# Side-chain replacements in a helical minibinder for a bacterial STAS/SEC14 domain protein

The starting design is a 67-residue minibinder that lays two helices against a bacterial STAS/SEC14 domain-containing protein.

Target: MGITYTFEQGFLWYRMSGHQNVEETRAGFEAAFQDPAFRPGLPVLIDARDTPGRRSASDLASLAAFFGAHRHVLGRRFALLISEKNPSPGKYSRVLVPQSDRYKVRFFVFYEPEAAIEWLTSPEATD

Starting design: KKKTAKEKIEEALRQYKAQVEYQTRILLDYLKNGAKDKKGREAMIKNYRRPLRHIYEDFIEQVKKAL

Predicted complex (target, then binder):
């Protein structure tokens, strides 16, 4: 059981443990879309603290494209919560941040869940 | 053709600067739109330093790989 998700007040908490390839990660989101509790427009907390942190830059870019393609179903804010014990925690920002403008979404990397939740549940600038 | 060490370091520097600007923009947008309370604001400010540290360390690693 490497993927679970819950529908919080105002955001989707998508939790991963162990390694998932791109297809497994996309399938987990597709299952969440089919859940009766799902509502369009939810920002996403992508909780990867319990993963080995070894996704390639290509995989991260593919996932960014997936989230961009679904910004009309999900919200436009995607908080990636990772462990500072990851081999290269700064790599996630380096790969994901340039994708934000490309896909007209906001990716932001966090290391504390409280900050991620605060950002996802705060008012969003409309422009 | 293989990039020179200088070219790799210059690219790493551009990426580092872009990431710092982005992290700062996110914090400023958050502060402009109003934190829900003092505790939330403190959490966001505390978090702001951690991505910056890791972004800097990643830049240093990219420089080391180029040498």
């Amino acid at each position: 059981m490497g993927i679970t998700y819950t529908f919080e007040q105002g955001f989707l908490w998508y939790r991963m443990s162990g390694h998932q390839n791109v297809e497994e990660t996309r399938a987990g989101f597709e299952a969440a879309f089919q859940d009766p509790a799902f509502r369009p427009g939810l920002p996403v907390l992508i909780d990867a603290r319990d993963t080995p942190g070894r996704r390639s830059a290509s995989d991260l870019a593919s996932l960014a494209a997936f989230f961009g393609a679904h910004r009309h179903v999900l919200g436009r804010r995607f908080a990636l919560l990772i462990s500072e014990k990851n081999p290269s925690p700064g790599k996630y920002s380096r790969v994901l941040v340039p994708q934000s403008d490309r896909y007209k979404v906001r990716f932001f990397v966090f290391y504390e869940p409280e900050a991620a939740i605060e950002w996802l549940t705060s008012p969003e600038a409309t422009d | 053709k293989k990039k020179t060490a200088k070219e790799k370091i210059e690219e790493a520097l551009r990426q580092y600067k872009a990431q710092v600007e982005y992290q700062t923009r996110i914090l400023l947008d958050y502060l402009k739109n109003g934190a829900k309370d003092k505790k939330g604001r403190e959490a966001m400010i505390k978090n702001y330093r951690r991505p910056l540290r890791h972004i800097y360390e990643d830049f240093i690693e990219q420089v080391k790989k180029a040498l």

The binder's first helix runs from the target's R94 across F108 to its C-terminal tail, anchored by binder Y22 at S100 and F107. The second passes the target's A115, Y111 and E84 and returns to R94. Below, residues numbered 84 or higher belong to the target and all others to the binder. Each variant is compared with its parent, the best design up to that point. All structures and binding outcomes are computed predictions, not measurements.

## M44R + H54Y

In the second helix, M44 rests against A115, E118 and W119, while H54 hydrogen-bonds to E84 and lies against P89 and Y111. With both replaced, the target is predicted to be engaged worse than by the parent, which is kept. Y54 preserves the histidine's contacts. R44 bonds to E118 and S122 but leaves A115 and W119, so polar bonds may be poor compensation for nonpolar packing here, although the tyrosine could also contribute.

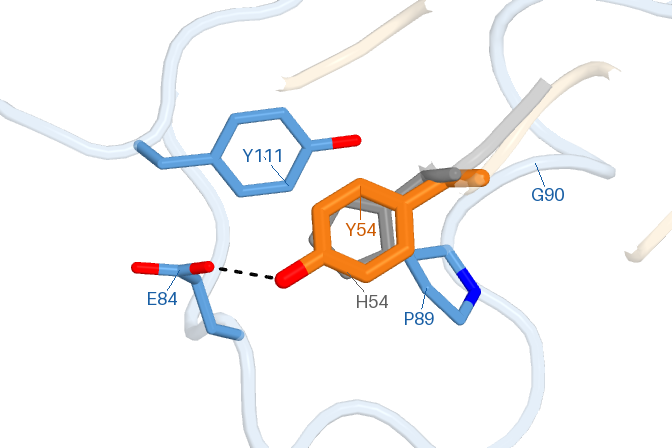
H54Y beside target E84, P89 and Y111, with the old side chain gray, the new one orange and target residues blue. In every panel, a dashed line is a polar contact in that particular model; the text goes by what most predictions agree on, which may be fewer bonds.

## I26L + A43M + P51H

I26, in the first helix, contacts F108 and W119; in the second, A43 grazes A115 and P51 meets Y111. Predicted engagement intensifies greatly, and this variant becomes the parent. L26 additionally reaches F110, M43 extends along E114 and E118, and H51 lies against V109 and Y111, hydrogen-bonding to the V109 backbone. Fuller packing and the removal of a proline from a helix are both plausible causes, but their shares cannot be separated.

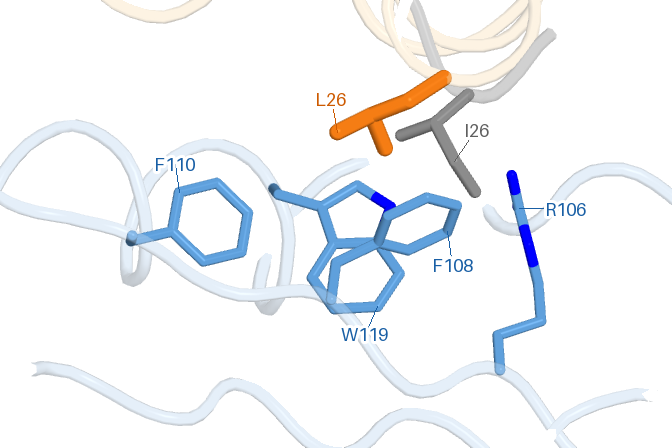
I26L among target R106, F108, F110 and W119.

## N33Q

N33, near the end of the first helix, touches A125 in the target's tail. With N33Q, predicted binding comes out weaker than for the parent, and asparagine stays. The longer amide contacts E124 instead, suggesting that staying beside A125 matters more than added reach.

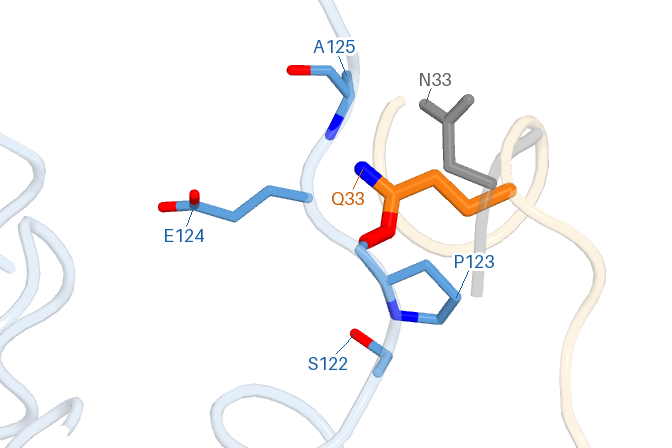
N33Q near target P123, E124 and A125.

## Q19E + M44K

Q19, in the first helix, lies against S93 and R94, and M44 against A115 and E118. With these replacements, the modelled target is engaged far worse, and the parent stands. No reliable pose emerges, so there are no new contacts to interpret. Burying new charges could be costly, but neither replacement can be singled out.

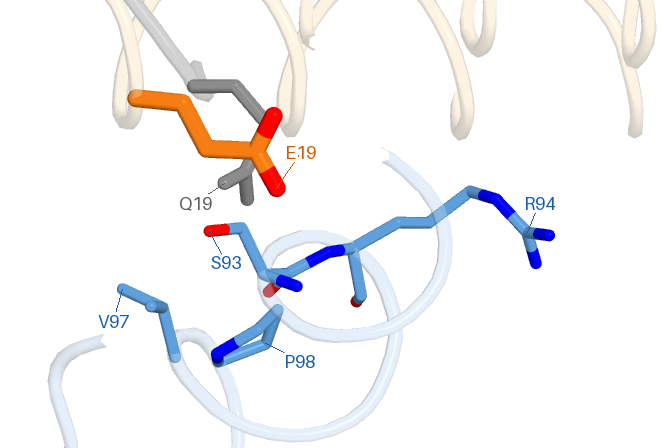
Q19E with target S93, R94 and V97.

## K36Y + N47Y + E61Q

K36, in the binder's loop, hydrogen-bonds to T121. In the second helix, N47 contacts F110 and A115, and E61 only brushes S88. Predicted engagement wanes, and the variant is dropped. Y36 hydrogen-bonds to E118, while Y30 loses its own bond to that residue. Y47 leaves F110 to lie along Y111, E112 and A115, and Q61 makes no lasting contact. Displacing Y30 from E118 may cost more than the new rings provide.

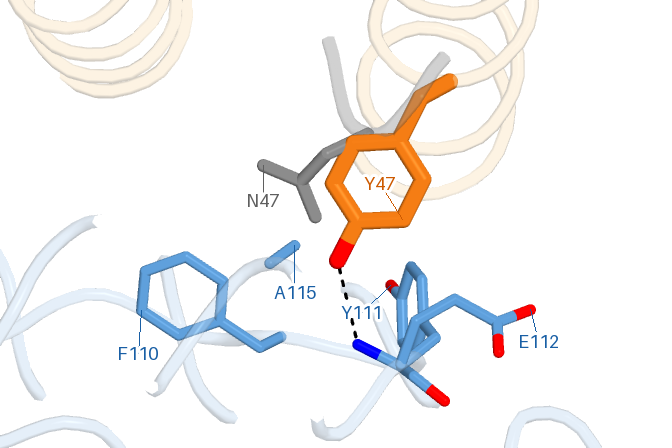
N47Y beside target F110, Y111, E112 and A115.

## Q19T + N33I + N47V

In the parent, Q19 contacts S93 and R94, N33 contacts A125, and N47 contacts F110 and A115. With these replacements, computed binding comes out about equal, and the parent is retained. T19 meets S93 and V97, I33 holds A125 and adds P123, and V47 keeps only a glancing contact with A115. These positions appear to tolerate branched side chains, though gains and losses may cancel.

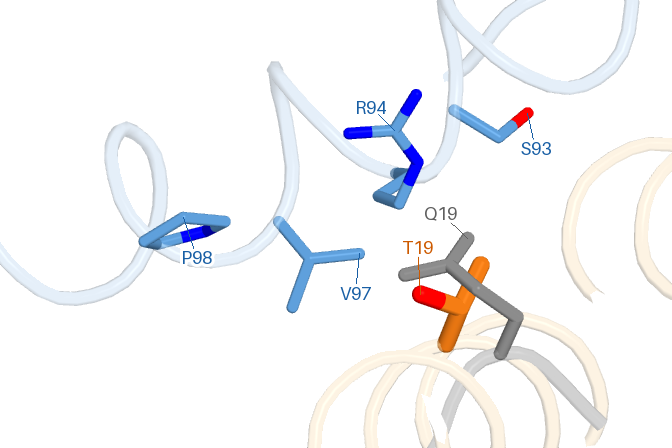
Q19T near target S93, R94 and V97.

## D29Q

D29, in the first helix, forms a salt bridge with R106 and touches A125. With D29Q in place, the target is predicted to be engaged worse, so aspartate remains. Glutamine keeps the A125 contact but cannot form the salt bridge. Because this is the only replacement, it points fairly directly to the value of a negative charge opposite R106.

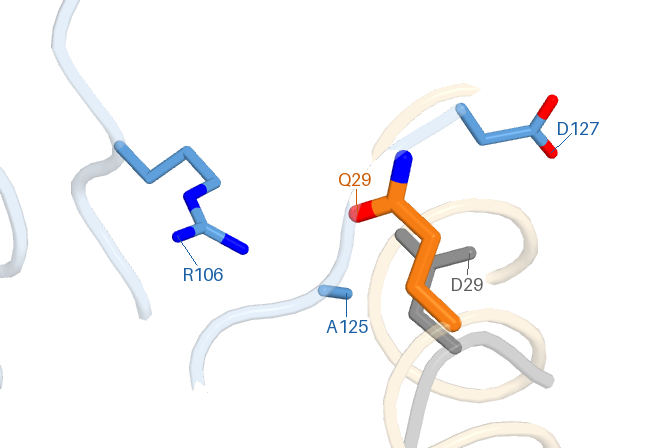
D29Q with target R106, A125 and D127.

## L26Q + Y30M + E61N

L26 sits against F108, F110 and W119. One turn along, Y30 hydrogen-bonds to E118 and touches S122, while E61 skims S88. Modelled engagement wanes sharply, and the parent is kept. Q26 hydrogen-bonds to R106 but leaves F110, M30 turns toward the aromatic cluster and abandons E118 and S122, and N61 has no stable partner. A polar amide against aromatic rings and the loss of the tyrosine's bond are both likely penalties.

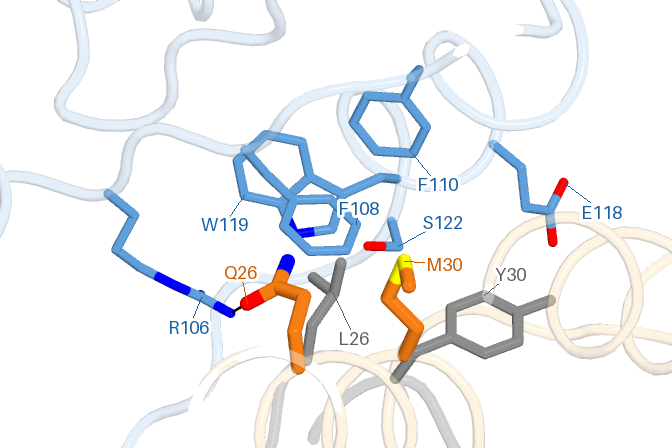
L26Q and Y30M among target R106, F108, F110, E118 and W119.

## R50K + H54F

R50, in the second helix, forms salt bridges with E84 and E112 and lies against Y111; H54 bonds to E84 beside P89 and Y111. With this pair replaced, predicted binding comes out about equal to that of the parent, which stays. K50 preserves the salt bridges, and F54 preserves the packing without the hydrogen bond. A positive charge at 50 and a ring at 54 appear sufficient in this combination.

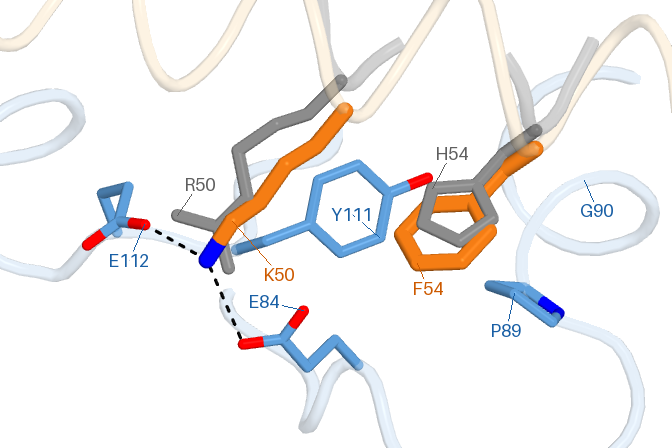
R50K and H54F facing target E84, P89, Y111 and E112.

## G34R + K36E

G34 ends the first helix in faint contact with E118, S122 and P123, and K36 bonds to T121. With both replaced, the model has the target engaged worse, and neither is carried forward. R34 forms a salt bridge with E118, but E36 makes no persistent contact and Y30 loses E118 and S122. As with Y36, a new partner for E118 seems to come at Y30's expense; a glutamate near this acidic region may add to the cost.

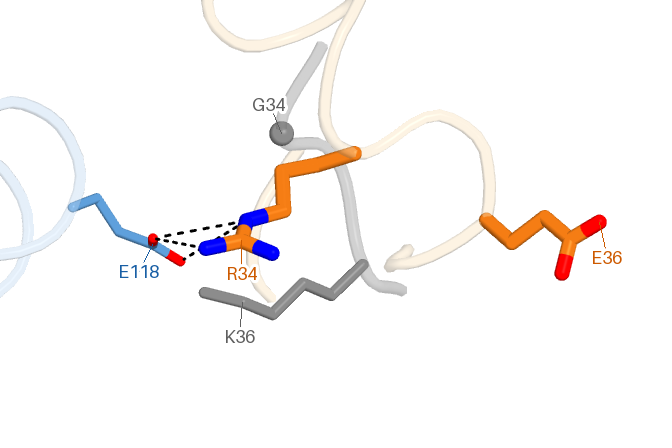
G34R and K36E near target E118, with the old binder laid onto the new pose.

## K32R

K32, late in the first helix, has no sustained contact with the target. Predicted engagement by the K32R variant intensifies, and it becomes the parent. R32 has no steady partner either, and M44 loses its contact with A115. The contacts do not explain the gain.

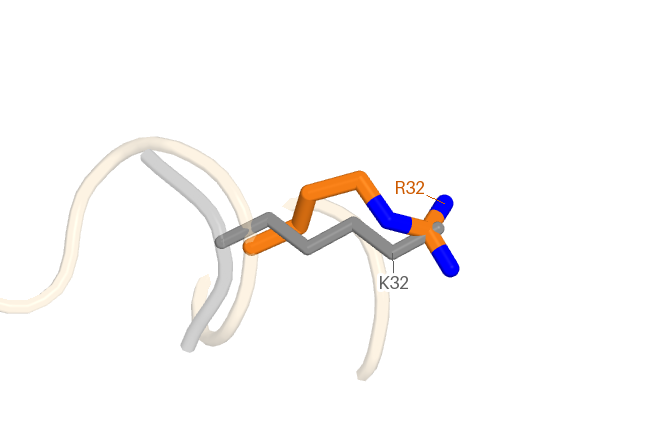
K32R, with no target residue close enough to be drawn.

## Y30R + G34P

Y30 bonds to E118 and touches S122, while G34 lies loosely by S122 and P123. With these replacements, computed binding comes out far weaker, and the parent stands. R30 forms a salt bridge with E118, but P34 has no lasting contact and the pose shifts, costing Y22 its packing against S100 and its bond to the F107 backbone. Losing the ring, or forcing a proline into the helix end, may misalign the whole first helix.

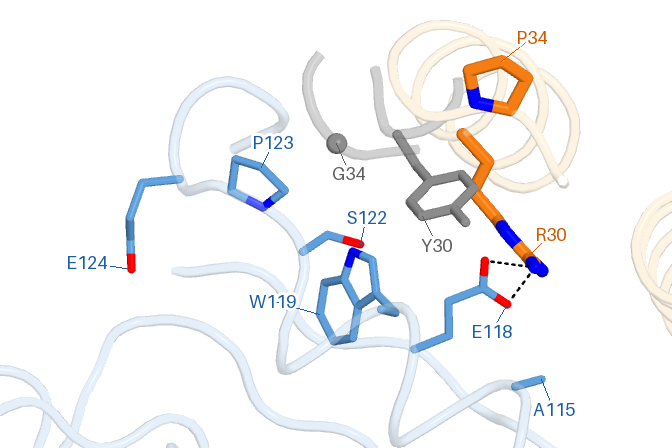
Y30R and G34P near target E118, W119, S122 and P123.

## H54L

H54 hydrogen-bonds to E84 and rests against P89 and Y111. With H54L in place, the target is predicted to be engaged worse, and histidine is kept. Leucine touches the same residues without the hydrogen bond. Phenylalanine also lacks that bond yet is tolerated alongside K50, so the missing flat ring may be the more important loss.

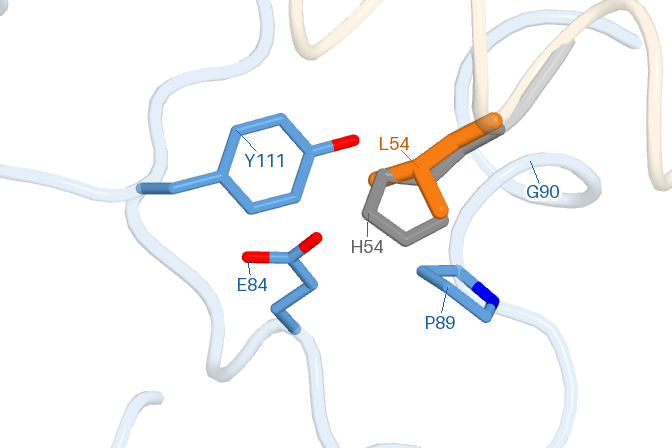
H54L beside target E84, P89 and Y111.

## Q19S + Q23N

In the first helix, Q19 contacts S93 and R94 and bonds to the R94 backbone, while Q23 bonds to S93 and touches F108. Modelled engagement intensifies, making this variant the parent. S19 only grazes the target, and N23 keeps the S93 bond but leaves F108. On the other helix, D58 gains a hydrogen bond to S88 and contact with K91. The shorter side chains may let the binder settle more closely against this region.

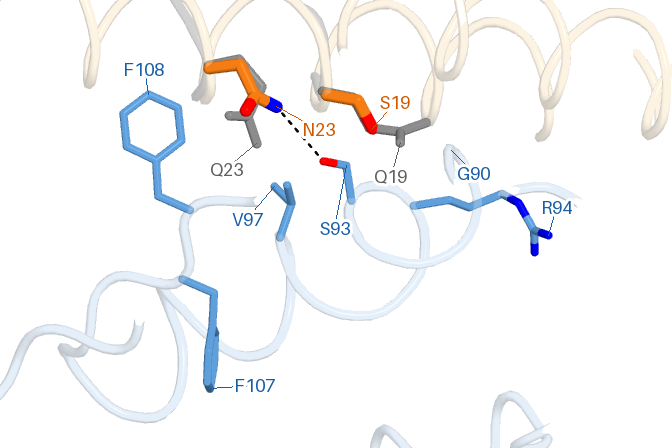
Q19S and Q23N near target S93, R94, V97 and F108.

## Y30K + R53F + I55W

Y30 engages E118 and S122; in the second helix, R53 has no regular partner and I55 touches S93. With these replacements, predicted binding comes out far weaker, and the variant is discarded. K30 meets W119 instead, and F53 stays clear of the target. W55 hydrogen-bonds to S93, while N23 loses its bond there. Removing Y30 again accompanies a large loss, though crowding by tryptophan may contribute.

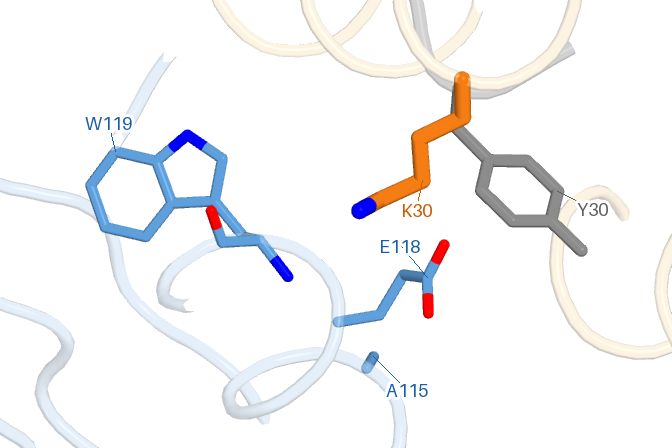
Y30K near target A115, E118 and W119, with the old binder laid onto the new pose.

## R41A + M44V + I55V

In the second helix, R41 makes no steady contact, M44 now nestles among F108, F110, A115 and W119, and I55 touches S93. With all three shortened, the target is predicted to be engaged about as well as by the parent, which is retained. A41 remains out of contact, V44 touches only E118, and V55 skims G90 and S93. M43 gains contact with A115, perhaps offsetting some lost packing.

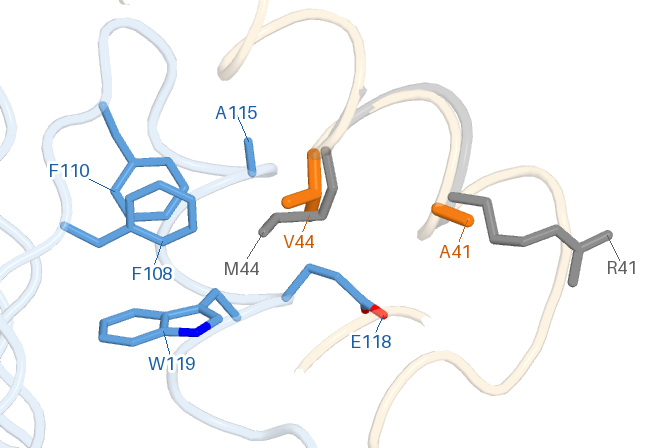
R41A and M44V with target F108, F110, A115, E118 and W119.

## Q15K + M44V

Q15, in the first helix, lies against R94, and M44 against F108, F110, A115 and W119. Computed engagement persists essentially unchanged, so the parent stays. K15 still touches R94 despite their like charges, V44 again meets only E118, and M43 again reaches A115. Methionine's extensive packing at 44 thus seems dispensable, and the earlier losses with arginine and lysine may reflect their charge or the accompanying replacements.

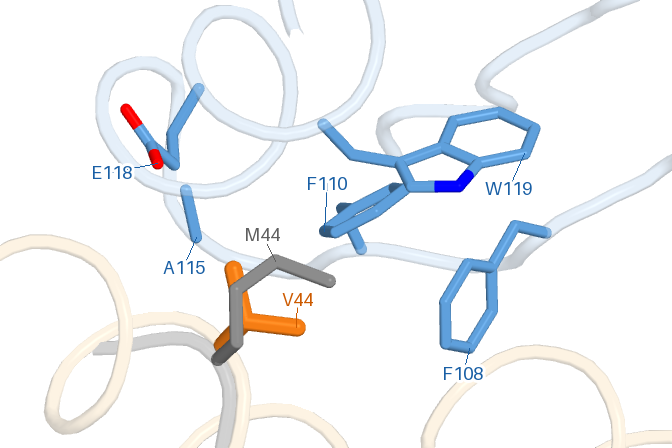
M44V beside target F108, F110, A115, E118 and W119.

## The final design and what the target favors

The best design carries Q19S + Q23N + I26L + K32R + A43M + P51H. It is predicted to bind far better than the starting design, with a confidently modelled interface.

Final design: KKKTAKEKIEEALRQYKASVEYNTRLLLDYLRNGAKDKKGREMMIKNYRRHLRHIYEDFIEQVKKAL

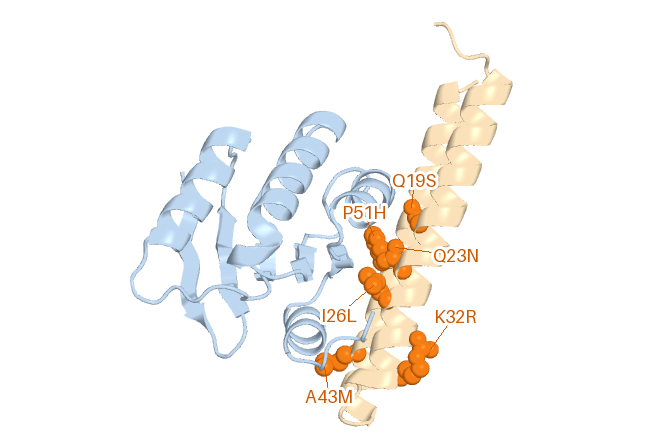
The final complex, with the target pale blue, the binder pale orange and side chains that differ from the start as orange spheres.

Along the binder's first helix, the predictions favor leucine at 26 against F108, an acid at 29 near R106, and tyrosine at 30 bonded to E118. Every variant lacking Y30 fares far worse, although none replaces it alone. Short polar residues at 19 and 23 are favored as a pair near S93. Y22 anchors the helix at S100 and F107 but is never varied, and the preference for R32 is unexplained.

Along the second helix, the predictions favor M43 over E114 and E118 and H51 against V109 and Y111, both introduced with L26. They also support an uncharged, nonpolar residue at 44, a positive charge at 50 between E84 and E112, and histidine or phenylalanine at 54 beside P89 and Y111. D58, also never varied, pairs with R94.

The predictions disfavor neutralizing D29, glutamine at 33 and leucine at 54. With less certainty, because the replacements come in groups, they also argue against a polar residue at 26, a positive charge at 44, and replacements at 34 or 36 that draw E118 away from Y30.